Interviewer: How does the starting nanobody sit on its target, a WXG100-family protein from Fibrobacter?

Target: MAFFTKSNLEDLRKEADQLSICVEHFLYAAEHIPESDWKTKGFYDNCIEKCNGRLKAIHFLMESIRRGRPVTEEELEESRELEDEKLSKLTKNAK

Starting design: QVQLVETGGGLVQPGGSLRLSCTASGFTFRYAHMNWVRQAPGKGLEWLSGIFYDDNDTYYADSVKGRFTISRDNAKNTLYLQMNSLQPDDTAVYFCAKGPFYMPVPDGDPDFAIWGQGTQVTVSS

Predicted complex (target, then binder):
Amino acid sequence: MAFFTKSNLEDLRKEADQLSICVEHFLYAAEHIPESDWKTKGFYDNCIEKCNGRLKAIHFLMESIRRGRPVTEEELEESRELEDEKLSKLTKNAK
Amino acid sequence: QVQLVETGGGLVQPGGSLRLSCTASGFTFRYAHMNWVRQAPGKGLEWLSGIFYDDNDTYYADSVKGRFTISRDNAKNTLYLQMNSLQPDDTAVYFCAKGPFYMPVPDGDPDFAIWGQGTQVTVSS
Repeated sequence: MAFFTKSNLEDLRKEADQLSICVEHFLYAAEHIPESDWKTKGFYDNCIEKCNGRLKAIHFLMESIRRGRPVTEEELEESRELEDEKLSKLTKNAK
Repeated sequence: QVQLVETGGGLVQPGGSLRLSCTASGFTFRYAHMNWVRQAPGKGLEWLSGIFYDDNDTYYADSVKGRFTISRDNAKNTLYLQMNSLQPDDTAVYFCAKGPFYMPVPDGDPDFAIWGQGTQVTVSS
């Protein structure tokens, strides 16, 4: 982990921006699918879940870079347990 | 066009509380991940908190966790930051930003271009 640079952070930021745009697109698409077409809605819901999963992973990676150390599994679990208390998770140009 | 307008800043004594608001227009707020950042005098931008397009996933920098709470009201196109236990080191201009995460980037980042004037928070006796 200690070898990350400013360029690495910018690359992660660009990926996160692209993923966020994708989530917006998928949310729009899902809203415009008839309720009776549950299979297509399910497809978009799964796409959104995958994008959000990657966004969360990028966040943890960027936090590790910011801290200068990897985020441990215990820190990840602790953060999830404290979300209702609104504690920060440890832990992701332009388009 | 996209606009973000921050309000709710002011002067507060150490240990005090403020609630900041950010009203969004020009995009579909309920689809957007949103963030709070701040800039203290003579310093760079510091990411504080983020919230996913819904209010189920929230994230905080270590410097503010336990003290600050991010929330959103999608019906009002408004993002909030509840700030408790404020200290002089929290003195800064506070901005909201659209995006999944906010990290300081070189000048010209489009996500910075959609933040408004910011709102000044001053913590002083």

Designer: It lies across the target's helices. Its CDR1 loop meets target Glu24, Leu27, Tyr28 and Glu31, CDR2 covers target Asn52, Leu55 and Lys56, and CDR3 reaches from target Ala16 to Arg66. Numbering is sequential along each chain. Structures and binding changes alike are computed, not measured.

Interviewer: Take Asp57Ile with Pro110Leu. Binder Asp57 salt-bridges target Lys56; Pro110 has no steady contact. Is binding stronger or weaker?

Designer: Weaker, by prediction. The pose is too uncertain to explain why, and the start remains the baseline.

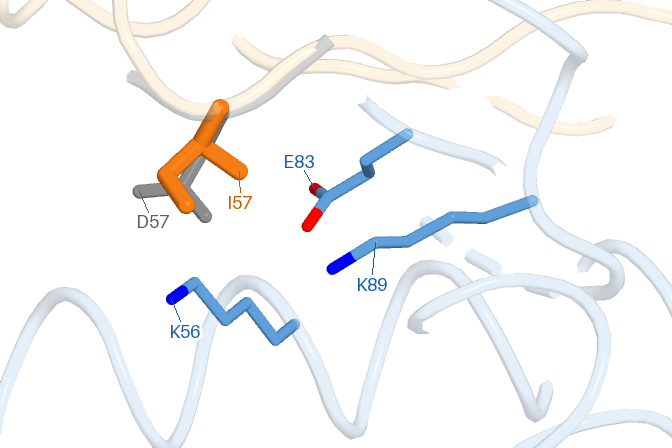
Asp57Ile overlaid on the earlier pose, with the old side chain gray, the new orange, and target Lys56, Glu83 and Lys89 blue. In every panel, a dashed line is a polar contact in that particular model; the description keeps to bonds found in a majority of the models.

Interviewer: Binder Phe101 rests against target His59. Does Phe101Trp with Pro110Tyr enhance binding?

Designer: No, predicted binding is essentially unaltered. The pose shifts, but Trp101 keeps the same partner and Tyr110 only grazes target Arg13, so the bulk apparently adds little.

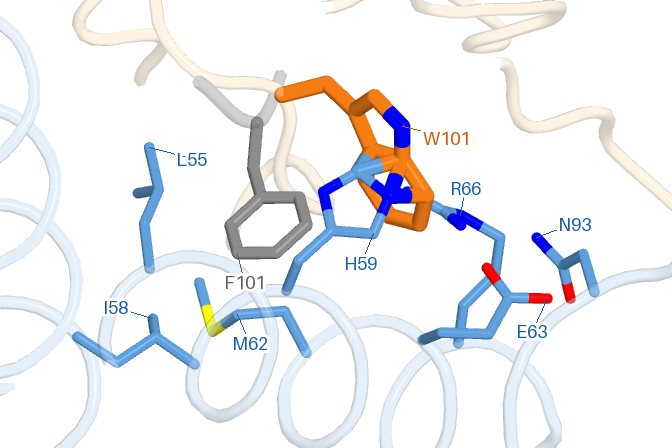
Phe101Trp near target His59 and Met62.

Interviewer: Binder Phe52 covers target Asn52, Leu55 and Lys56. Would Phe52Leu with Asp57Phe strengthen, weaken or preserve binding?

Designer: Preserve it, by this estimate. In a shifted pose, both new residues touch target Lys56, perhaps offsetting the lost salt bridge.

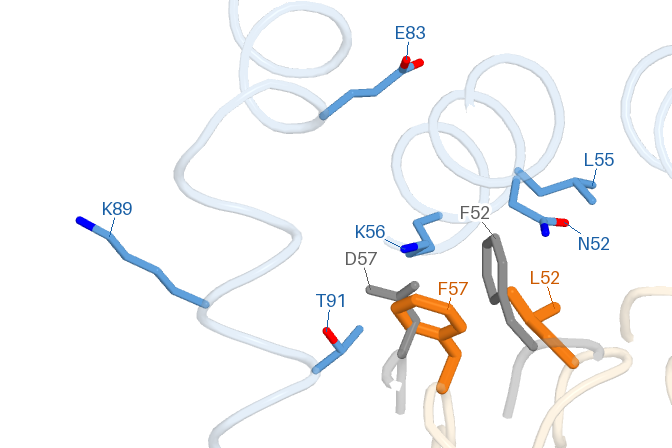
Phe52Leu and Asp57Phe near target Asn52, Leu55 and Lys56.

Interviewer: Binder Tyr53 touches target Val23, Leu27 and Ile48. Pick the word for Tyr53His: stronger or weaker?

Designer: Much stronger, in the model, making this the baseline. His53 keeps target Leu27 and hydrogen-bonds to Asn52. A smaller, polar ring probably suits this boundary between greasy and polar surface.

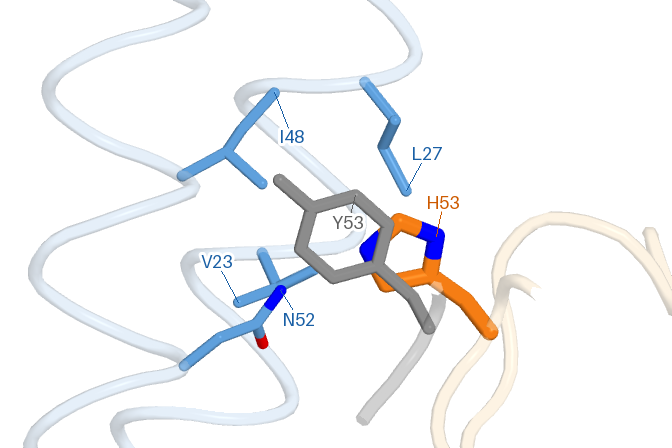
Tyr53His among target Val23, Leu27, Ile48 and Asn52.

Interviewer: Binder Phe101 meets target His59, while Val105 brushes target Arg13. Is binding enhanced by Phe101Pro with Val105Leu?

Designer: Yes, predicted binding improves, and both carry forward. Pro101's backbone hydrogen-bonds to target His59, and Leu105 reaches target Leu9 and Met62, a hydrophobic patch. Either change could be responsible.

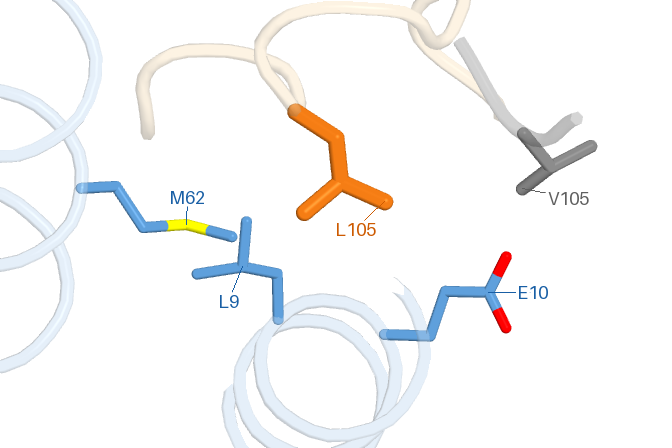
Val105Leu near target Leu9 and Met62, with the old binder overlaid.

Interviewer: Binder Lys98 salt-bridges target Glu24, and Pro101 has that backbone bond. What is your estimate for Lys98Asn with Pro101Gly?

Designer: Much weaker predicted binding. The bridge disappears, and Gly101's backbone bonds to target Asp17 instead. Lost charge pairing and a looser loop may both contribute.

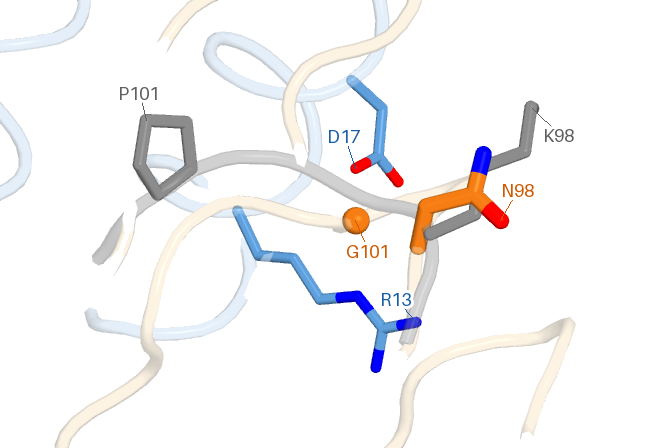
Lys98Asn and Pro101Gly with target Arg13 and Asp17, the old binder overlaid.

Interviewer: Binder Asp55 has no lasting contact; Tyr102 leans on target Arg13 and Met62. Stronger or weaker with Asp55Gly and Tyr102Val?

Designer: Far stronger, as modelled, and both join the baseline. Val102 settles against target Leu55 and His59, while binder Met103 gains packing and a backbone bond to His59. The smaller residue may seat the loop better, though neither change is tested alone.

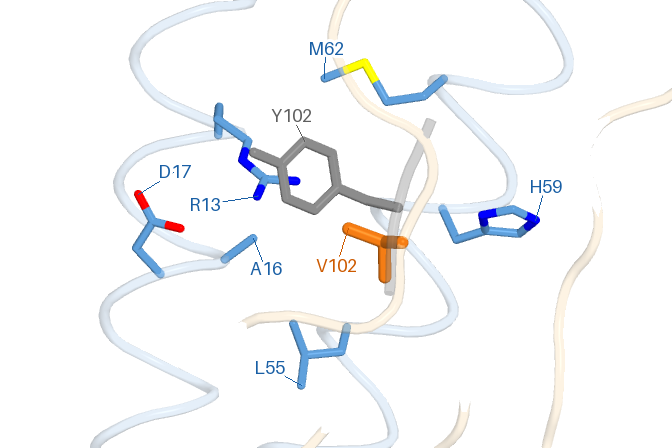
Tyr102Val with target Arg13, Leu55, His59 and Met62.

Interviewer: Binder Asp57 still pairs with target Lys56, and Gly108 skims target Arg66. Does Asp57Leu with Gly108Ala enhance binding?

Designer: No, computed binding is about equal, so neither is kept. Ala108 makes no steady contact, and Leu57 lies against target Lys56, suggesting packing can replace that salt bridge.

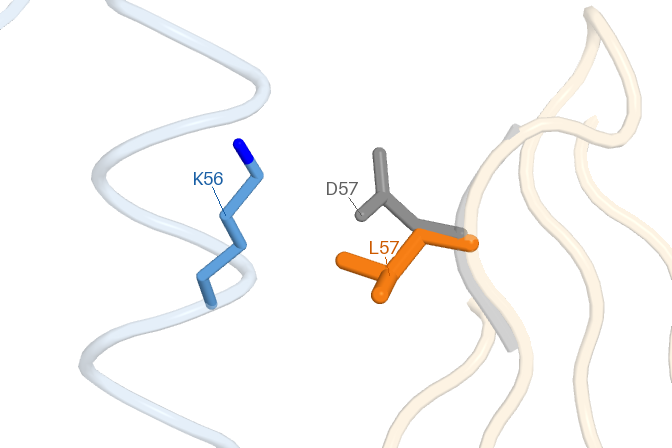
Asp57Leu beside target Lys56.

Interviewer: Binder Pro100 nestles against target Ala16, Asp17 and Ser20. Would Pro100Tyr strengthen, weaken or preserve binding?

Designer: Weaken it greatly, by this estimate. Tyr100 hydrogen-bonds to target Leu55's backbone, but binder Val102 loses that leucine and Met103 loses its backbone bond. The large ring probably displaces its neighbours.

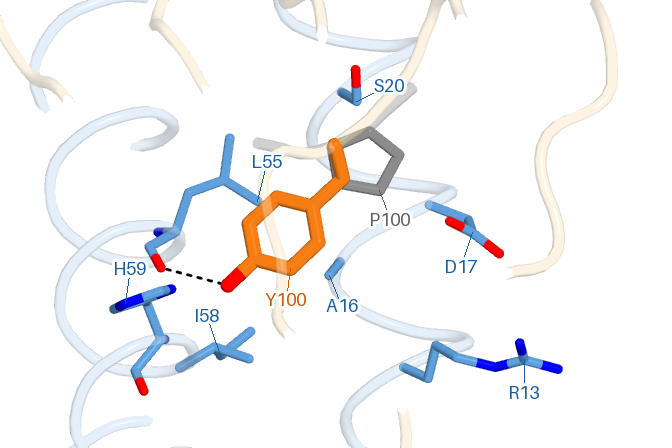
Pro100Tyr near target Ala16, Asp17, Ser20 and Leu55.

Interviewer: Next, Pro100His replaces that proline, alongside Met103Phe. Binder Met103 spans target His59, Met62, Glu63 and Arg66. Stronger or weaker?

Designer: Far weaker, by prediction. His100 hydrogen-bonds to target Asp17, but Phe103 loses target Met62 and the backbone bond, and binder His33 leaves target Ser20. Either ring may crowd the interface.

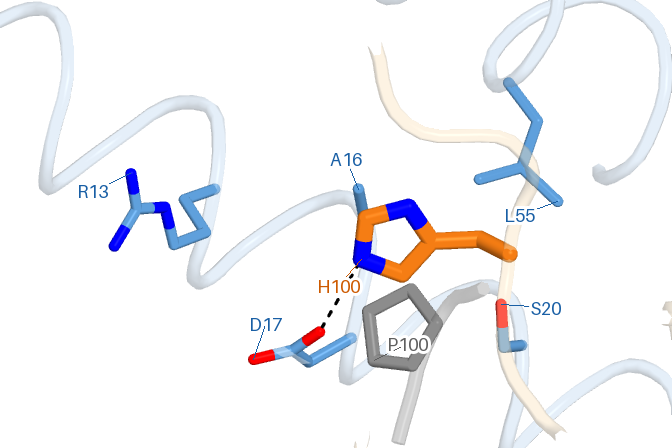
Pro100His near target Ala16, Asp17, Ser20 and Leu55.

Interviewer: Lys98Asn with Pro100Lys replaces both target Glu24's partner and the same proline. Is binding enhanced?

Designer: No, diminished in the model. Lys100 touches target Asp17 and Ile21 without forming a salt bridge, which seemingly cannot repay losing the Glu24 pairing and proline's fit.

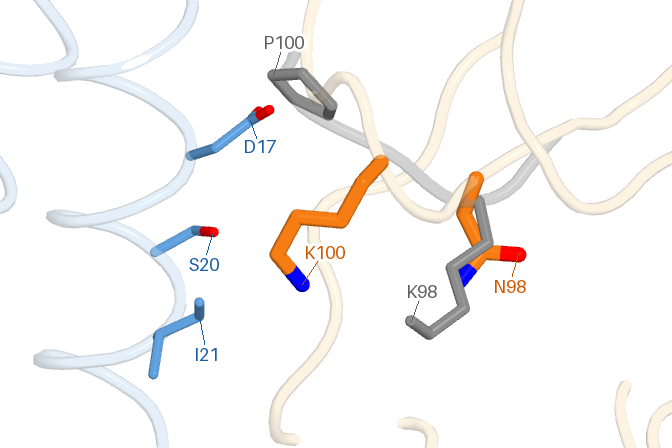
Lys98Asn and Pro100Lys with target Asp17, Ser20 and Ile21, the old binder overlaid.

Interviewer: Binder Gly99 grazes target Ser20; Leu105 contacts target Leu9, Met62 and Arg66. Your estimate for Gly99Lys with Leu105Ile?

Designer: A large predicted weakening. Lys99 salt-bridges target Asp17, but Ile105 loses steady contact. Added bulk or altered branching may unseat the loop.

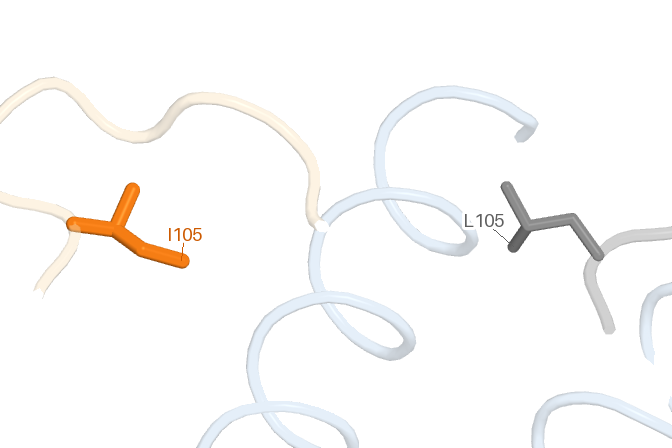
Leu105Ile with the old binder overlaid and no target residue near enough to draw.

Interviewer: Binder Ala32 lightly touches target Glu24. Is Ala32Glu stronger or weaker?

Designer: Weaker, as computed. Glu32 puts a negative charge beside target Glu24, and binder Lys98 loses its salt bridge there. Repulsion is the likely cause.

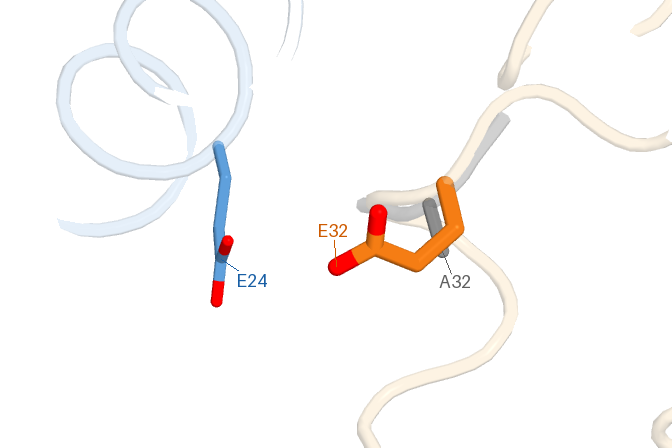
Ala32Glu beside target Glu24.

Interviewer: Binder Tyr31 lies along target Glu24, Leu27 and Tyr28, hydrogen-bonding to Glu31; Met103 bonds to target His59. Does Tyr31Arg with Met103Pro enhance binding?

Designer: No, expected binding diminishes. Arg31 salt-bridges target Glu31, while Pro103 keeps the packing but loses the backbone bond. Proline's missing amide hydrogen may matter, as may losing tyrosine's ring.

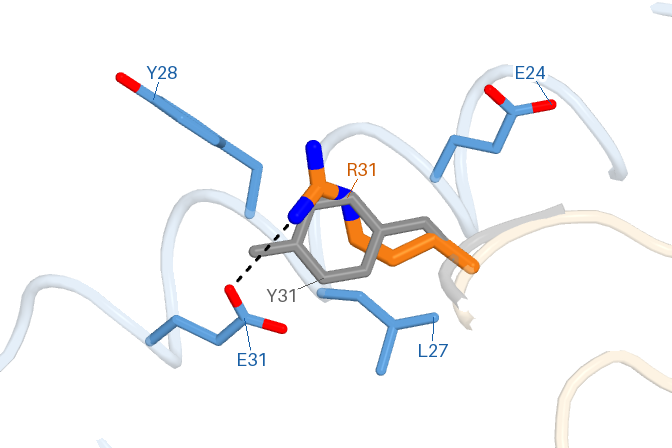
Tyr31Arg with target Glu24, Leu27, Tyr28 and Glu31.

Interviewer: Binder Pro106 rests on target Ile65 and Arg66. Would Pro106Glu, again with Met103Pro, strengthen, weaken or preserve binding?

Designer: Weaken it, by this estimate. Glu106 only brushes target Lys6 and Arg66, and Pro103 retains just target Met62 and Arg66. Reduced packing plausibly explains it.

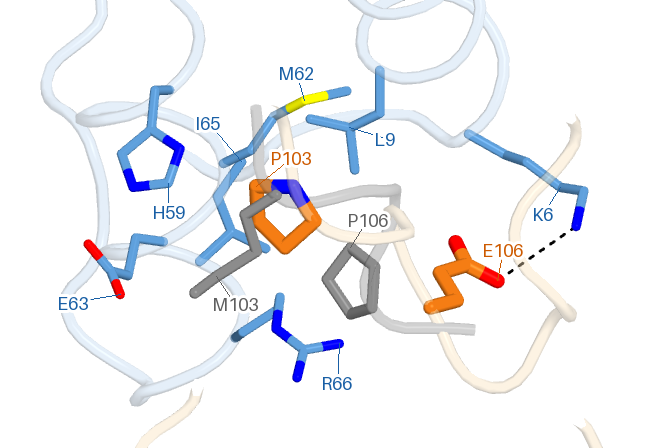
Met103Pro and Pro106Glu near target Lys6, Met62, Ile65 and Arg66.

Interviewer: Binder His33 hydrogen-bonds to target Ser20 and Asn52; Phe52 still covers target Asn52, Leu55 and Lys56. His33Thr with Phe52Trp: stronger or weaker?

Designer: Much weaker, by prediction. Trp52 keeps those partners, but Thr33 makes no stable contact. Threonine is probably too short to bridge the helices, though tryptophan may contribute.

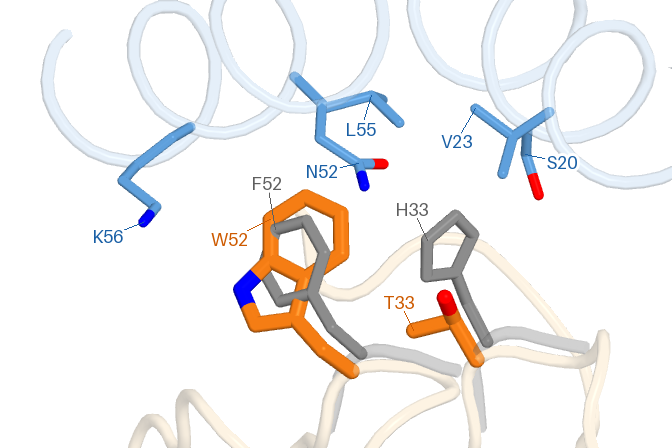
His33Thr and Phe52Trp near target Ser20, Asn52, Leu55 and Lys56.

Interviewer: Binder Val102 touches target Leu55 and His59, and Pro104's backbone bonds to target Arg66. Is binding enhanced by Val102Gly with Pro104Leu?

Designer: No, diminished in the model. Gly102's backbone now bonds to target Arg66, which Leu104 scarcely reaches. The loop likely loses both packing and stiffness.

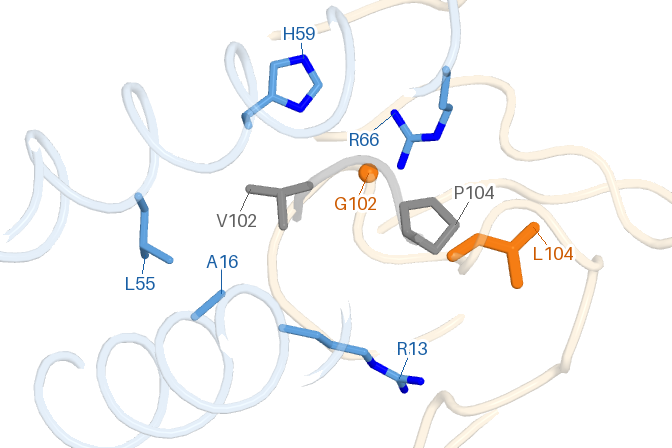
Val102Gly and Pro104Leu near target Leu55, His59 and Arg66.

Interviewer: Which design ranks highest overall?

Designer: The one carrying Tyr53His, Asp55Gly, Phe101Pro, Tyr102Val and Val105Leu. It is predicted to bind far better than the start, with a confidently modelled interface.

Final design: QVQLVETGGGLVQPGGSLRLSCTASGFTFRYAHMNWVRQAPGKGLEWLSGIFHDGNDTYYADSVKGRFTISRDNAKNTLYLQMNSLQPDDTAVYFCAKGPPVMPLPDGDPDFAIWGQGTQVTVSS

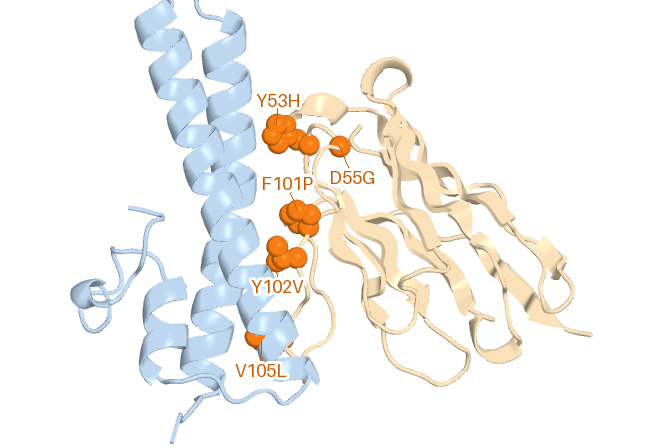
The final complex, with the target pale blue, the binder pale orange and changed side chains as orange spheres.

Interviewer: What does this target want from a binder?

Designer: The predictions favor histidines at binder positions 33 and 53, hydrogen-bonding to target Asn52, with aromatic packing from binder Tyr31, Phe52 and Tyr59. Positive charges at 30 and 98 complement target Glu31 and Glu24, while position 57 appears to accept either charge pairing or packing.

In CDR3, they favor compact Pro100 and Val102, then hydrophobic Met103, Leu105 and Pro106 against target Leu9, Met62 and Ile65, with backbone bonds to target His59 and Arg66. They disfavor bulk at 100 and an acid at 32 and, less certainly because the changes come paired, shortening His33 or Lys98 or replacing Met103. A new hydrogen bond or salt bridge seldom pays when neighbouring contacts come apart.